The target is a fluoroacetyl-CoA-specific thioesterase-like domain-containing protein from Carboxylicivirga.

Target sequence: MTTDCDKKHKGAPPSNYHLSVGSQNERKITVKKEDLATYLKTGQVPFISTAAMIVYMEQCCVALIDPNLPVGYDTVSTEMNVRHLTTAQVGEEIICKAHLKFMEGKKLFFDVAMINGKGESIGLGAHERYIVCHKTFVDEHTV

Starting nanobody, numbered sequentially from its first residue: QVQLQESGGGLVQAGGSLRLSCAASGNIPSTDPYGWYRQAPGKEREFVAAINYFGSTNYADSVKGRFTISRDNAKNTVYLQMNSLKPEDTAVYYCASLRSGYWGQGTQVTVSS

A model of the two together, with the target as the first chain:
């Protein structure tokens, strides 16, 4: 509901989460030059980099969960594991998907995918996020 | 000092529409998700709708299909379009910055039968 996260949530998950296991999100993305391995200097081929794919997959998970957290809460990434299966080029429309598969305390586990217009998997993966109190987390890690 | 300012509340007949606005000022990050909550006299504050920077939304069951949350990221402003209003929607409506945890002062919405 509308309580200050800092005082009430030392180690326990908030009881008023609006998250549901099984919820899904997808986002349509047009591949940009800035997504390419050549641009990001992660390779010499002019196709979507694994790094850009990871950014889109993480964003898809964030978009799924942010509107469903109580006021003052956030999540941080704790693991991303992906397999890059095929290419996507500049101007290609792709679909990034996220599926909340499991929750354990403050841990959120997702399946993630990136799909091309032919229905082929460009990449598949698993993502883990951890629920935090935003202000507390930022304050504890700021010098 | 960080502030959220609601506007657009008022008195409306049942079946009517209102559009609420929430302007964020101060140091609230433009990427924060925002939500609308409401509180009727004698009741607890309840969730209405939320939207994040990417446009993903969440709605309370009681307002699905009638209310639409939207945002203009360039203006750092969030809107709640309320259609098919019912007397049960009467409440003070609050805007909140969900990640930062700030609240507006609220705007009264009154729906007469």
């Amino acid at each position: 509901m509308t309580t200050d996260c800092d005082k009430k949530h030392k180690g326990a998950p908030p009881s008023n989460y609006h998250l549901s296991v099984g919820s899904q999100n997808e986002r349509k993305i047009t591949v940009k030059k800035e997504d390419l391995a050549t641009y990001l200097k992660t390779g010499q081929v002019p196709f979507i980099s694994t790094a850009a794919m990871i950014v889109y997959m993480e964003q898809c998970c964030v978009a799924l969960i942010d509107p469903n957290l109580p006021v003052g809460y956030d999540t941080v990434s704790t693991e991303m594991n992906v397999r890059h299966l095929t290419t996507a080029q500049v101007g290609e429309e792709i679909i990034c998907k996220a599926h909340l598969k499991f929750m354990e305390g403050k841990k959120l586990f997702f399946d993630v995918a990136m799909i091309n217009g032919k229905g082929e998997s460009i990449g598949l993966g698993a993502h883990e996020r951890y629920i935090v109190c935003h202000k507390t987390f930022v304050d504890e890690h700021t010098v | 000092q960080v502030q959220l300012q609601e506007s657009g509340g008022g008195l409306v007949q049942a079946g009517g529409s209102l559009r609420l606005s929430c302007a964020a000022s101060g140091n609230i990050p433009s990427t924060d998700p925002y939500g609308w909550y409401r509180q009727a006299p004698g009741k607890e504050r309840e969730f209405v709708a939320a939207i994040n920077y990417f446009g993903s939304t969440n709605y309370a069951d009681s307002v699905k299909g009638r209310f639409t949350i939207s945002r203009d990221n360039a203006k750092n402003t969030v809107y709640l379009q309320m259609n098919s209003l019912k007397p049960e929607d009467t409440a003070v409506y609050y805007c909140a910055s969900l990640r930062s945890g700030y609240w507006g002062q609220g705007t009264q919405v009154t729906v007469s039968s």

Every structure and outcome described here was computed by a model, and none has been checked in the laboratory.

The first mutant carried R99F, in CDR3 of the nanobody. In the baseline, R99 formed salt bridges with the target's D66 and D74 and lay against D74 and H134. The mutant underperformed the baseline in silico, so R99 was kept. The model did not settle on a reliable placement for F99, so its contacts cannot be read. A likely reason for the drop is charge: phenylalanine is large enough to fill space, but it cannot pair with two acidic residues.

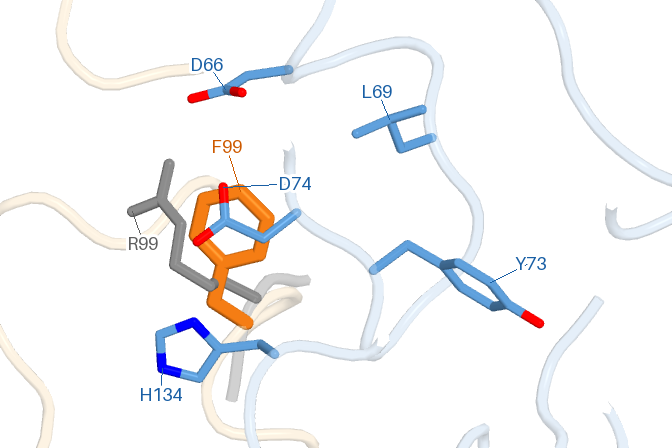
R99F, with the old side chain in gray, the new one in orange and target residues D66, L69, Y73, D74 and H134 in blue. Dashes in these pictures mark polar contacts in a single prediction; some don't hold up in repeat predictions, and the text doesn't count them.

Next came N52S, in CDR2. The N52 side chain hydrogen-bonded to the backbone of the target's A63 and rested against P67. By the model, this mutant was far more likely to bind than the baseline, and S52 was carried forward. The serine kept the contact with P67 but lost the hydrogen bond. Meanwhile, two binder neighbors gained contacts: F54 now reached V62, and the N58 side chain hydrogen-bonded to the backbone of P67. The smaller residue may have left its neighbors more room to settle, a gain worth more than the bond it gave up.

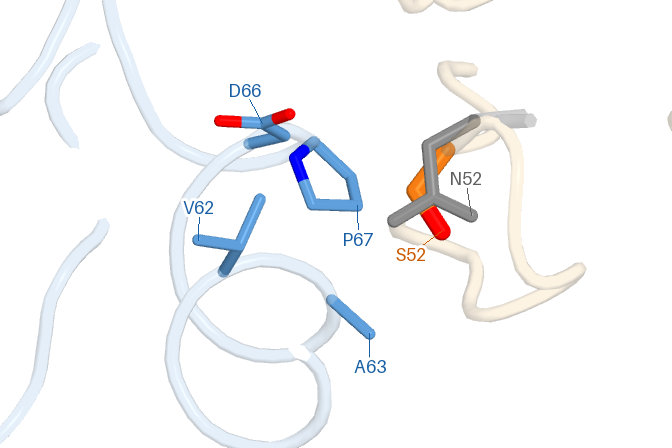
N52S beside target residues V62, A63, D66 and P67.

The third mutation was S100Y, in CDR3, where S100 had no steady contact with the target. Predicted affinity was higher than the baseline's, and Y100 was kept. The tyrosine lay against the target's H134, a plausible pairing of two aromatic rings. Its neighbor R99 shifted as well: it lost the salt bridge with D74 but kept the one with D66, touched L69, and hydrogen-bonded through its side chain to the backbones of D66 and Y73. The model cannot say how much of the gain came from each change.

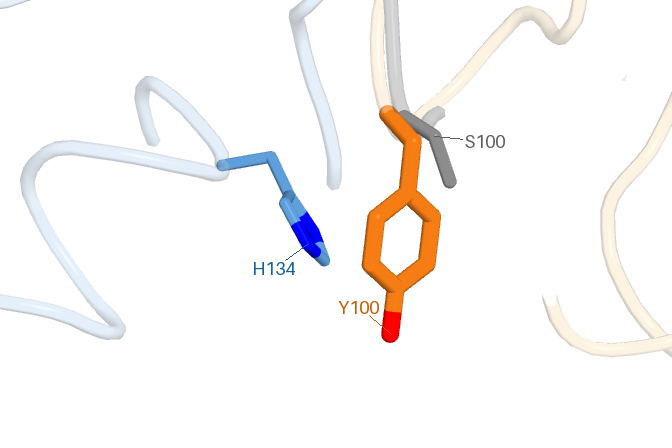
S100Y beside target residue H134.

In CDR2, S56T followed. The S56 side chain hydrogen-bonded to the backbone of the target's A63 and also touched that residue. The mutant outperformed the baseline in silico, and T56 joined the design. Threonine made the same two contacts as serine, so the contact list does not explain the gain. Its extra methyl group may simply have filled a little more space beside the alanine.

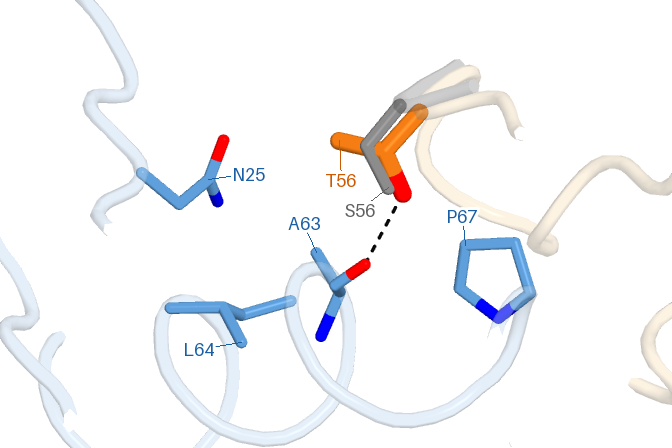
S56T beside target residues N25, A63, L64 and P67.

The next mutant tested G101S, in CDR3. G101 has no side chain and only grazed the target's M1, T2, T3, V71 and G72. The model saw essentially no difference from the baseline, which stayed unchanged. S101 did gain a side-chain hydrogen bond to the backbone of G72, but that brought no predicted benefit, and the contacts do not show why.

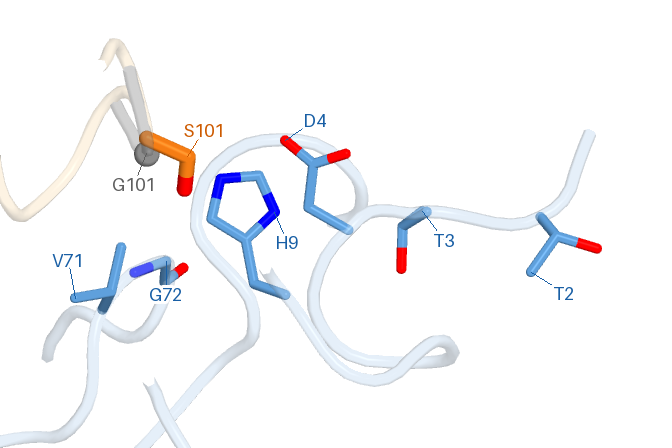
G101S beside target residues T2, T3, D4, H9, V71 and G72.

The same glycine was then changed to lysine, G101K, from the same light contacts with M1, T2, T3, V71 and G72. Predicted affinity was far lower, and G101 stayed. On paper the lysine looked well placed, with a salt bridge to the target's D4 and contact with V71 and G72. Since the small serine had been tolerated here, the length and bulk of lysine are the likelier problem, a cost that one new charge pair did not repay.

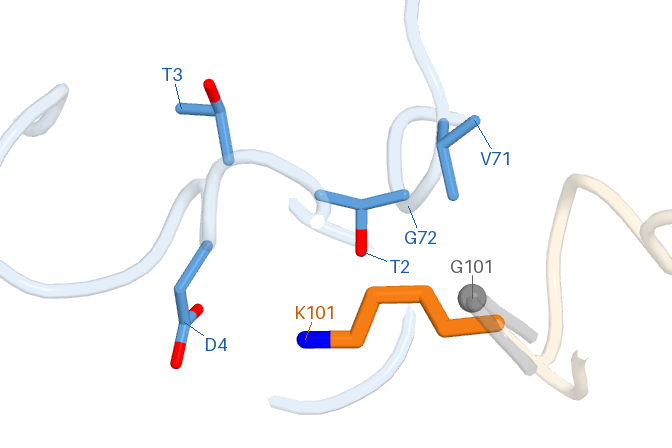
G101K beside target residues T2, T3, D4, V71 and G72.

N58I returned to CDR2. The N58 side chain hydrogen-bonded to the backbone of P67 and to N68, and it lay against both target residues. This mutant was far less likely to bind, by the model, and was dropped. I58 still touched P67, but both hydrogen bonds and the contact with N68 were gone. Isoleucine is greasy and cannot form side-chain hydrogen bonds, which probably accounts for much of the loss.

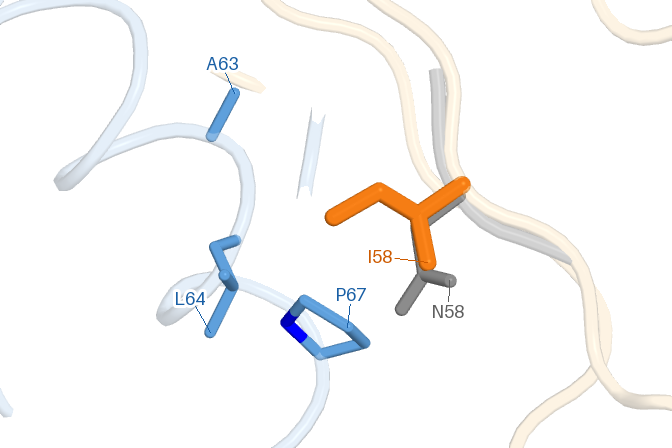
N58I beside target residues A63, L64 and P67, with the old binder laid onto the new pose.

D32E lengthened an acidic side chain in CDR1 while keeping its charge. D32 had no steady contact with the target. The mutant did better than the baseline in silico, and E32 was carried forward. Yet E32 had no steady contact either, and nothing else at the interface changed noticeably. The contacts leave this gain unexplained.

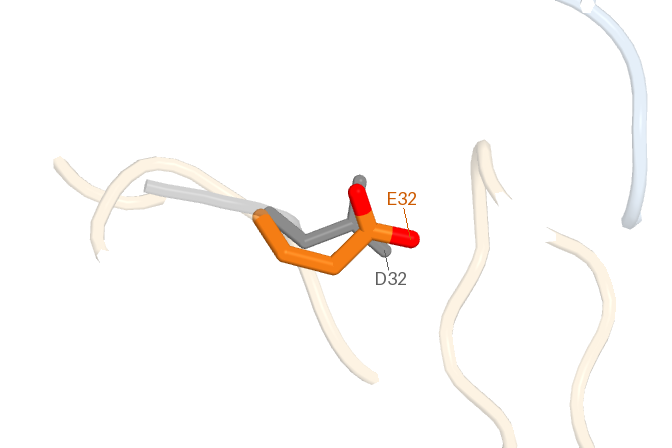
D32E, where no target residue is close enough to be drawn.

S52N put asparagine back at position 52, this time in a baseline that also held E32, T56 and Y100. S52 now only brushed A63, D66 and P67. Predicted affinity fell sharply, and S52 stayed. N52 itself gained contacts: hydrogen bonds to the backbone of A63 and to D66, and a close approach to D66. Its neighbors lost them: F54 no longer reached V62, T56 lost its hydrogen bond to the backbone of A63, and W103 lost M1. As before, the larger side chain seems to have cost its neighbors more than it gained.

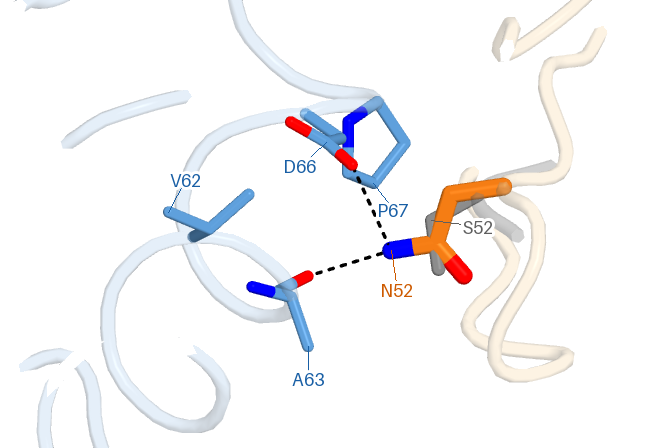
S52N beside target residues V62, A63, D66 and P67.

T57A trimmed another CDR2 residue, one that only skimmed the target's P67. The mutant underperformed in silico, and T57 was retained. A57 skimmed P67 in the same way, while R99, in CDR3, lost its contact with L69. Alanine is smaller than threonine, so lost bulk is one possible cause, though such light contacts make a weak case.

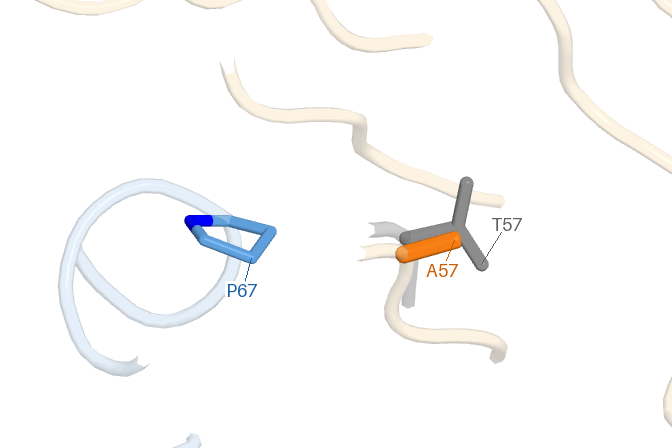
T57A beside target residue P67.

T57I tried a larger, greasier side chain at the same position, again starting from T57's light touch on P67. The model rated this mutant and the baseline about equal, so the baseline stood. I57 met P67 just as lightly. Isoleucine lacks threonine's hydroxyl but not its bulk, so size may matter more than polarity here.

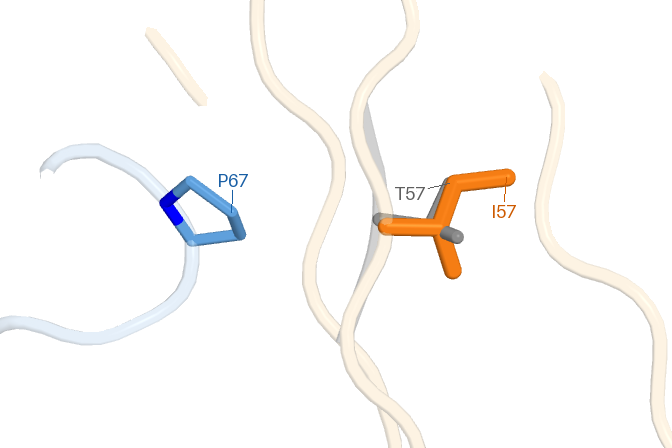
T57I beside target residue P67.

S97E placed an acidic residue in CDR3, where S97 had grazed the target's V71. Predicted affinity was lower, and S97 remained. E97 also only grazed V71, and R99 again lost its contact with L69. A charged group gains little beside a nonpolar valine, which may be part of the reason.

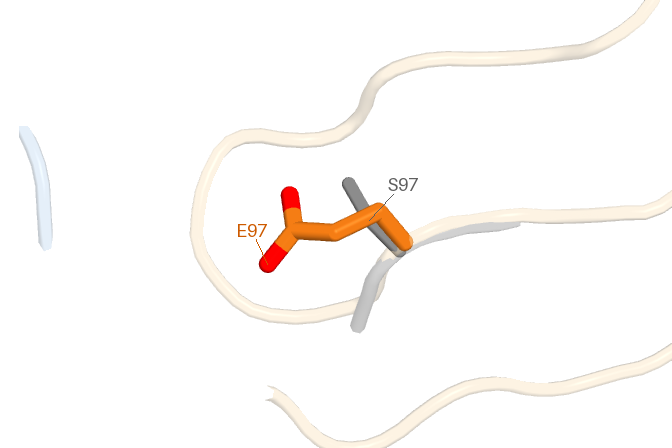
S97E, where no target residue is close enough to be drawn.

L98G removed a whole side chain from CDR3. L98 was joined to the target's G72 by a hydrogen bond between the two backbones. The outcome was a near tie with the baseline, which was left as it was. G98 kept that backbone bond, which does not depend on the side chain, and this may be why the loss was tolerated. Around it, A96 came to rest against V71, while R99 regained its salt bridge with D74 but lost its contact with L69 and its hydrogen bonds to the backbones of D66 and Y73.

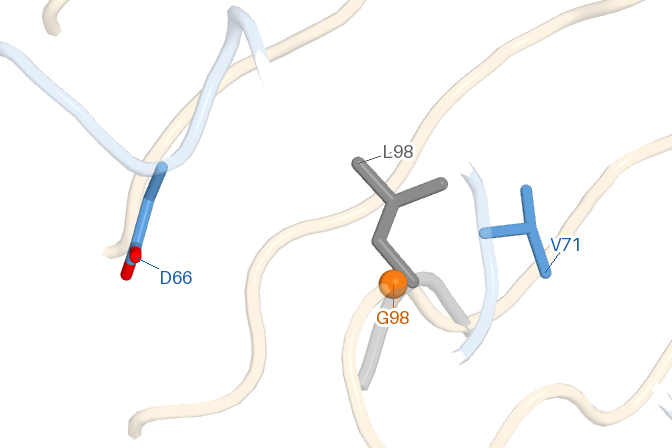
L98G beside target residues D66 and V71.

P33E changed a CDR1 proline that lay against the target's D66. By the model, the mutant was far less likely to bind, and P33 was kept. No trustworthy placement emerged for E33. Glutamate and D66 are both negatively charged, so repulsion is the likely trouble.

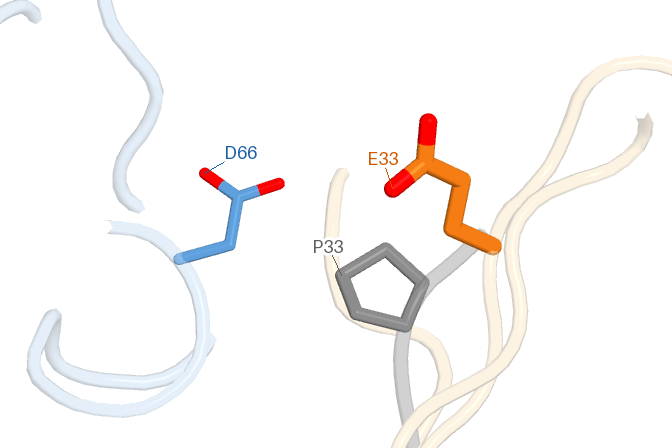
P33E beside target residue D66.

R99A cut back the arginine that now made a salt bridge with D66, hydrogen-bonded to the backbones of D66 and Y73, and touched L69, Y73, D74 and H134. Predicted affinity dropped steeply, and R99 stayed. The model again gave no dependable placement for the new residue. Alanine has neither the charge nor the reach to replace those contacts. Together with R99F, this suggests that bulk alone is not enough here.

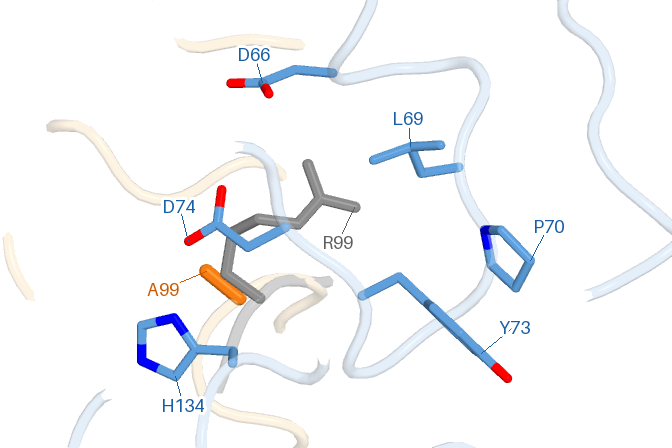
R99A, laid onto the earlier design's pose, beside target residues D66, L69, P70, Y73, D74 and H134.

I51T altered a CDR2 residue that just brushed P67. The mutant came out level with the baseline, and I51 was kept. T51 had no steady contact with the target, F54 lost V62, and W103 lost M1. Why those losses carried no predicted penalty is not clear from the contacts.

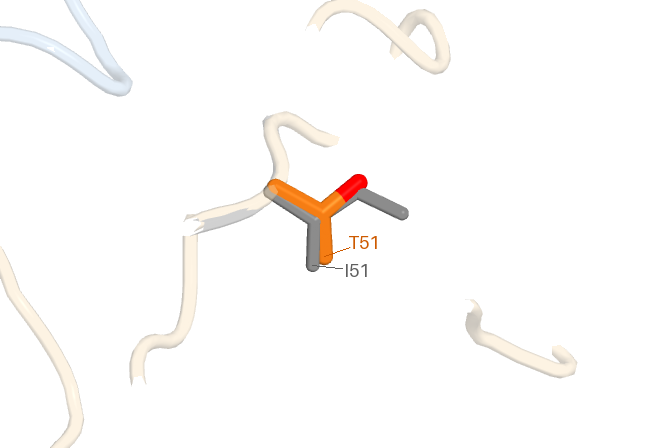
I51T, where no target residue is close enough to be drawn.

P33S revisited the CDR1 proline resting against D66, this time with a small polar residue. The mutant fared worse than the baseline in silico, so P33 stayed. S33 hydrogen-bonded to D66, and R99 moved against D66 but away from Y73. The new hydrogen bond evidently did not make up for losing proline, perhaps because proline is stiffer and less polar.

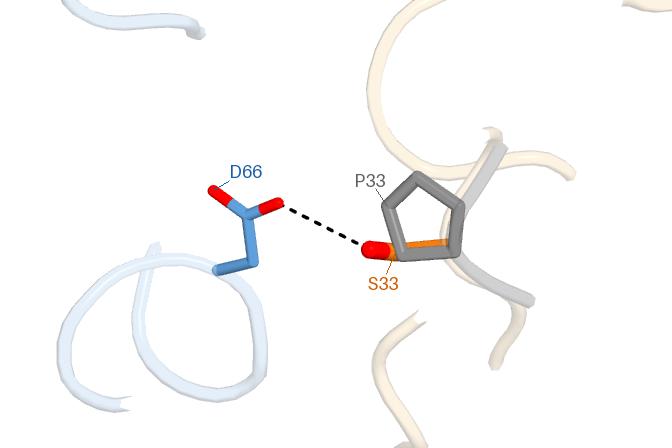
P33S beside target residue D66.

The best design overall was therefore the starting nanobody with D32E, N52S, S56T and S100Y, and its predicted affinity was far higher than the start's.

Final nanobody sequence: QVQLQESGGGLVQAGGSLRLSCAASGNIPSTEPYGWYRQAPGKEREFVAAISYFGTTNYADSVKGRFTISRDNAKNTVYLQMNSLKPEDTAVYYCASLRYGYWGQGTQVTVSS

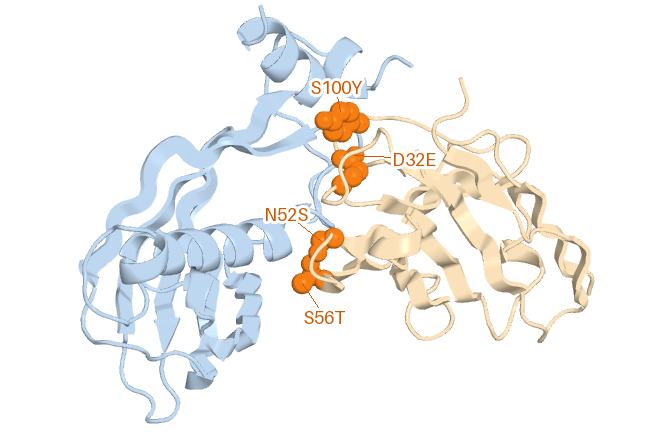
The final complex, with the target in pale blue, the binder in pale orange, and the changed side chains E32, S52, T56 and Y100 as orange spheres.

For this target, the predictions favor a binder built around R99. Its positive charge faces the acidic D66 and D74, and neither an aromatic nor a small replacement held up. Beside it, an aromatic residue at position 100 can meet H134, though tyrosine was the only one tried. P33 suits the surface near D66; a polar replacement was worse, and an acidic one much worse.

In CDR2, the predictions favor a small serine at 52, a result seen in both directions, and threonine over serine at 56. Position 58 wants a side chain that can hydrogen-bond near P67 and N68. F54 spans R27, Q59, V62 and A63, but no mutation tested it, nor Y37, A50 or W103.

At position 98 the backbone seems to matter more than the side chain, and 101 should stay small. Position 57 tolerated isoleucine better than alanine. The predictions advise against an acidic residue at 97 or 33, and against judging a mutation by its own new contacts alone: K101 and N52 both gained some and still fared far worse. The benefit of E32 remains unexplained, so it is a weak basis for a general rule.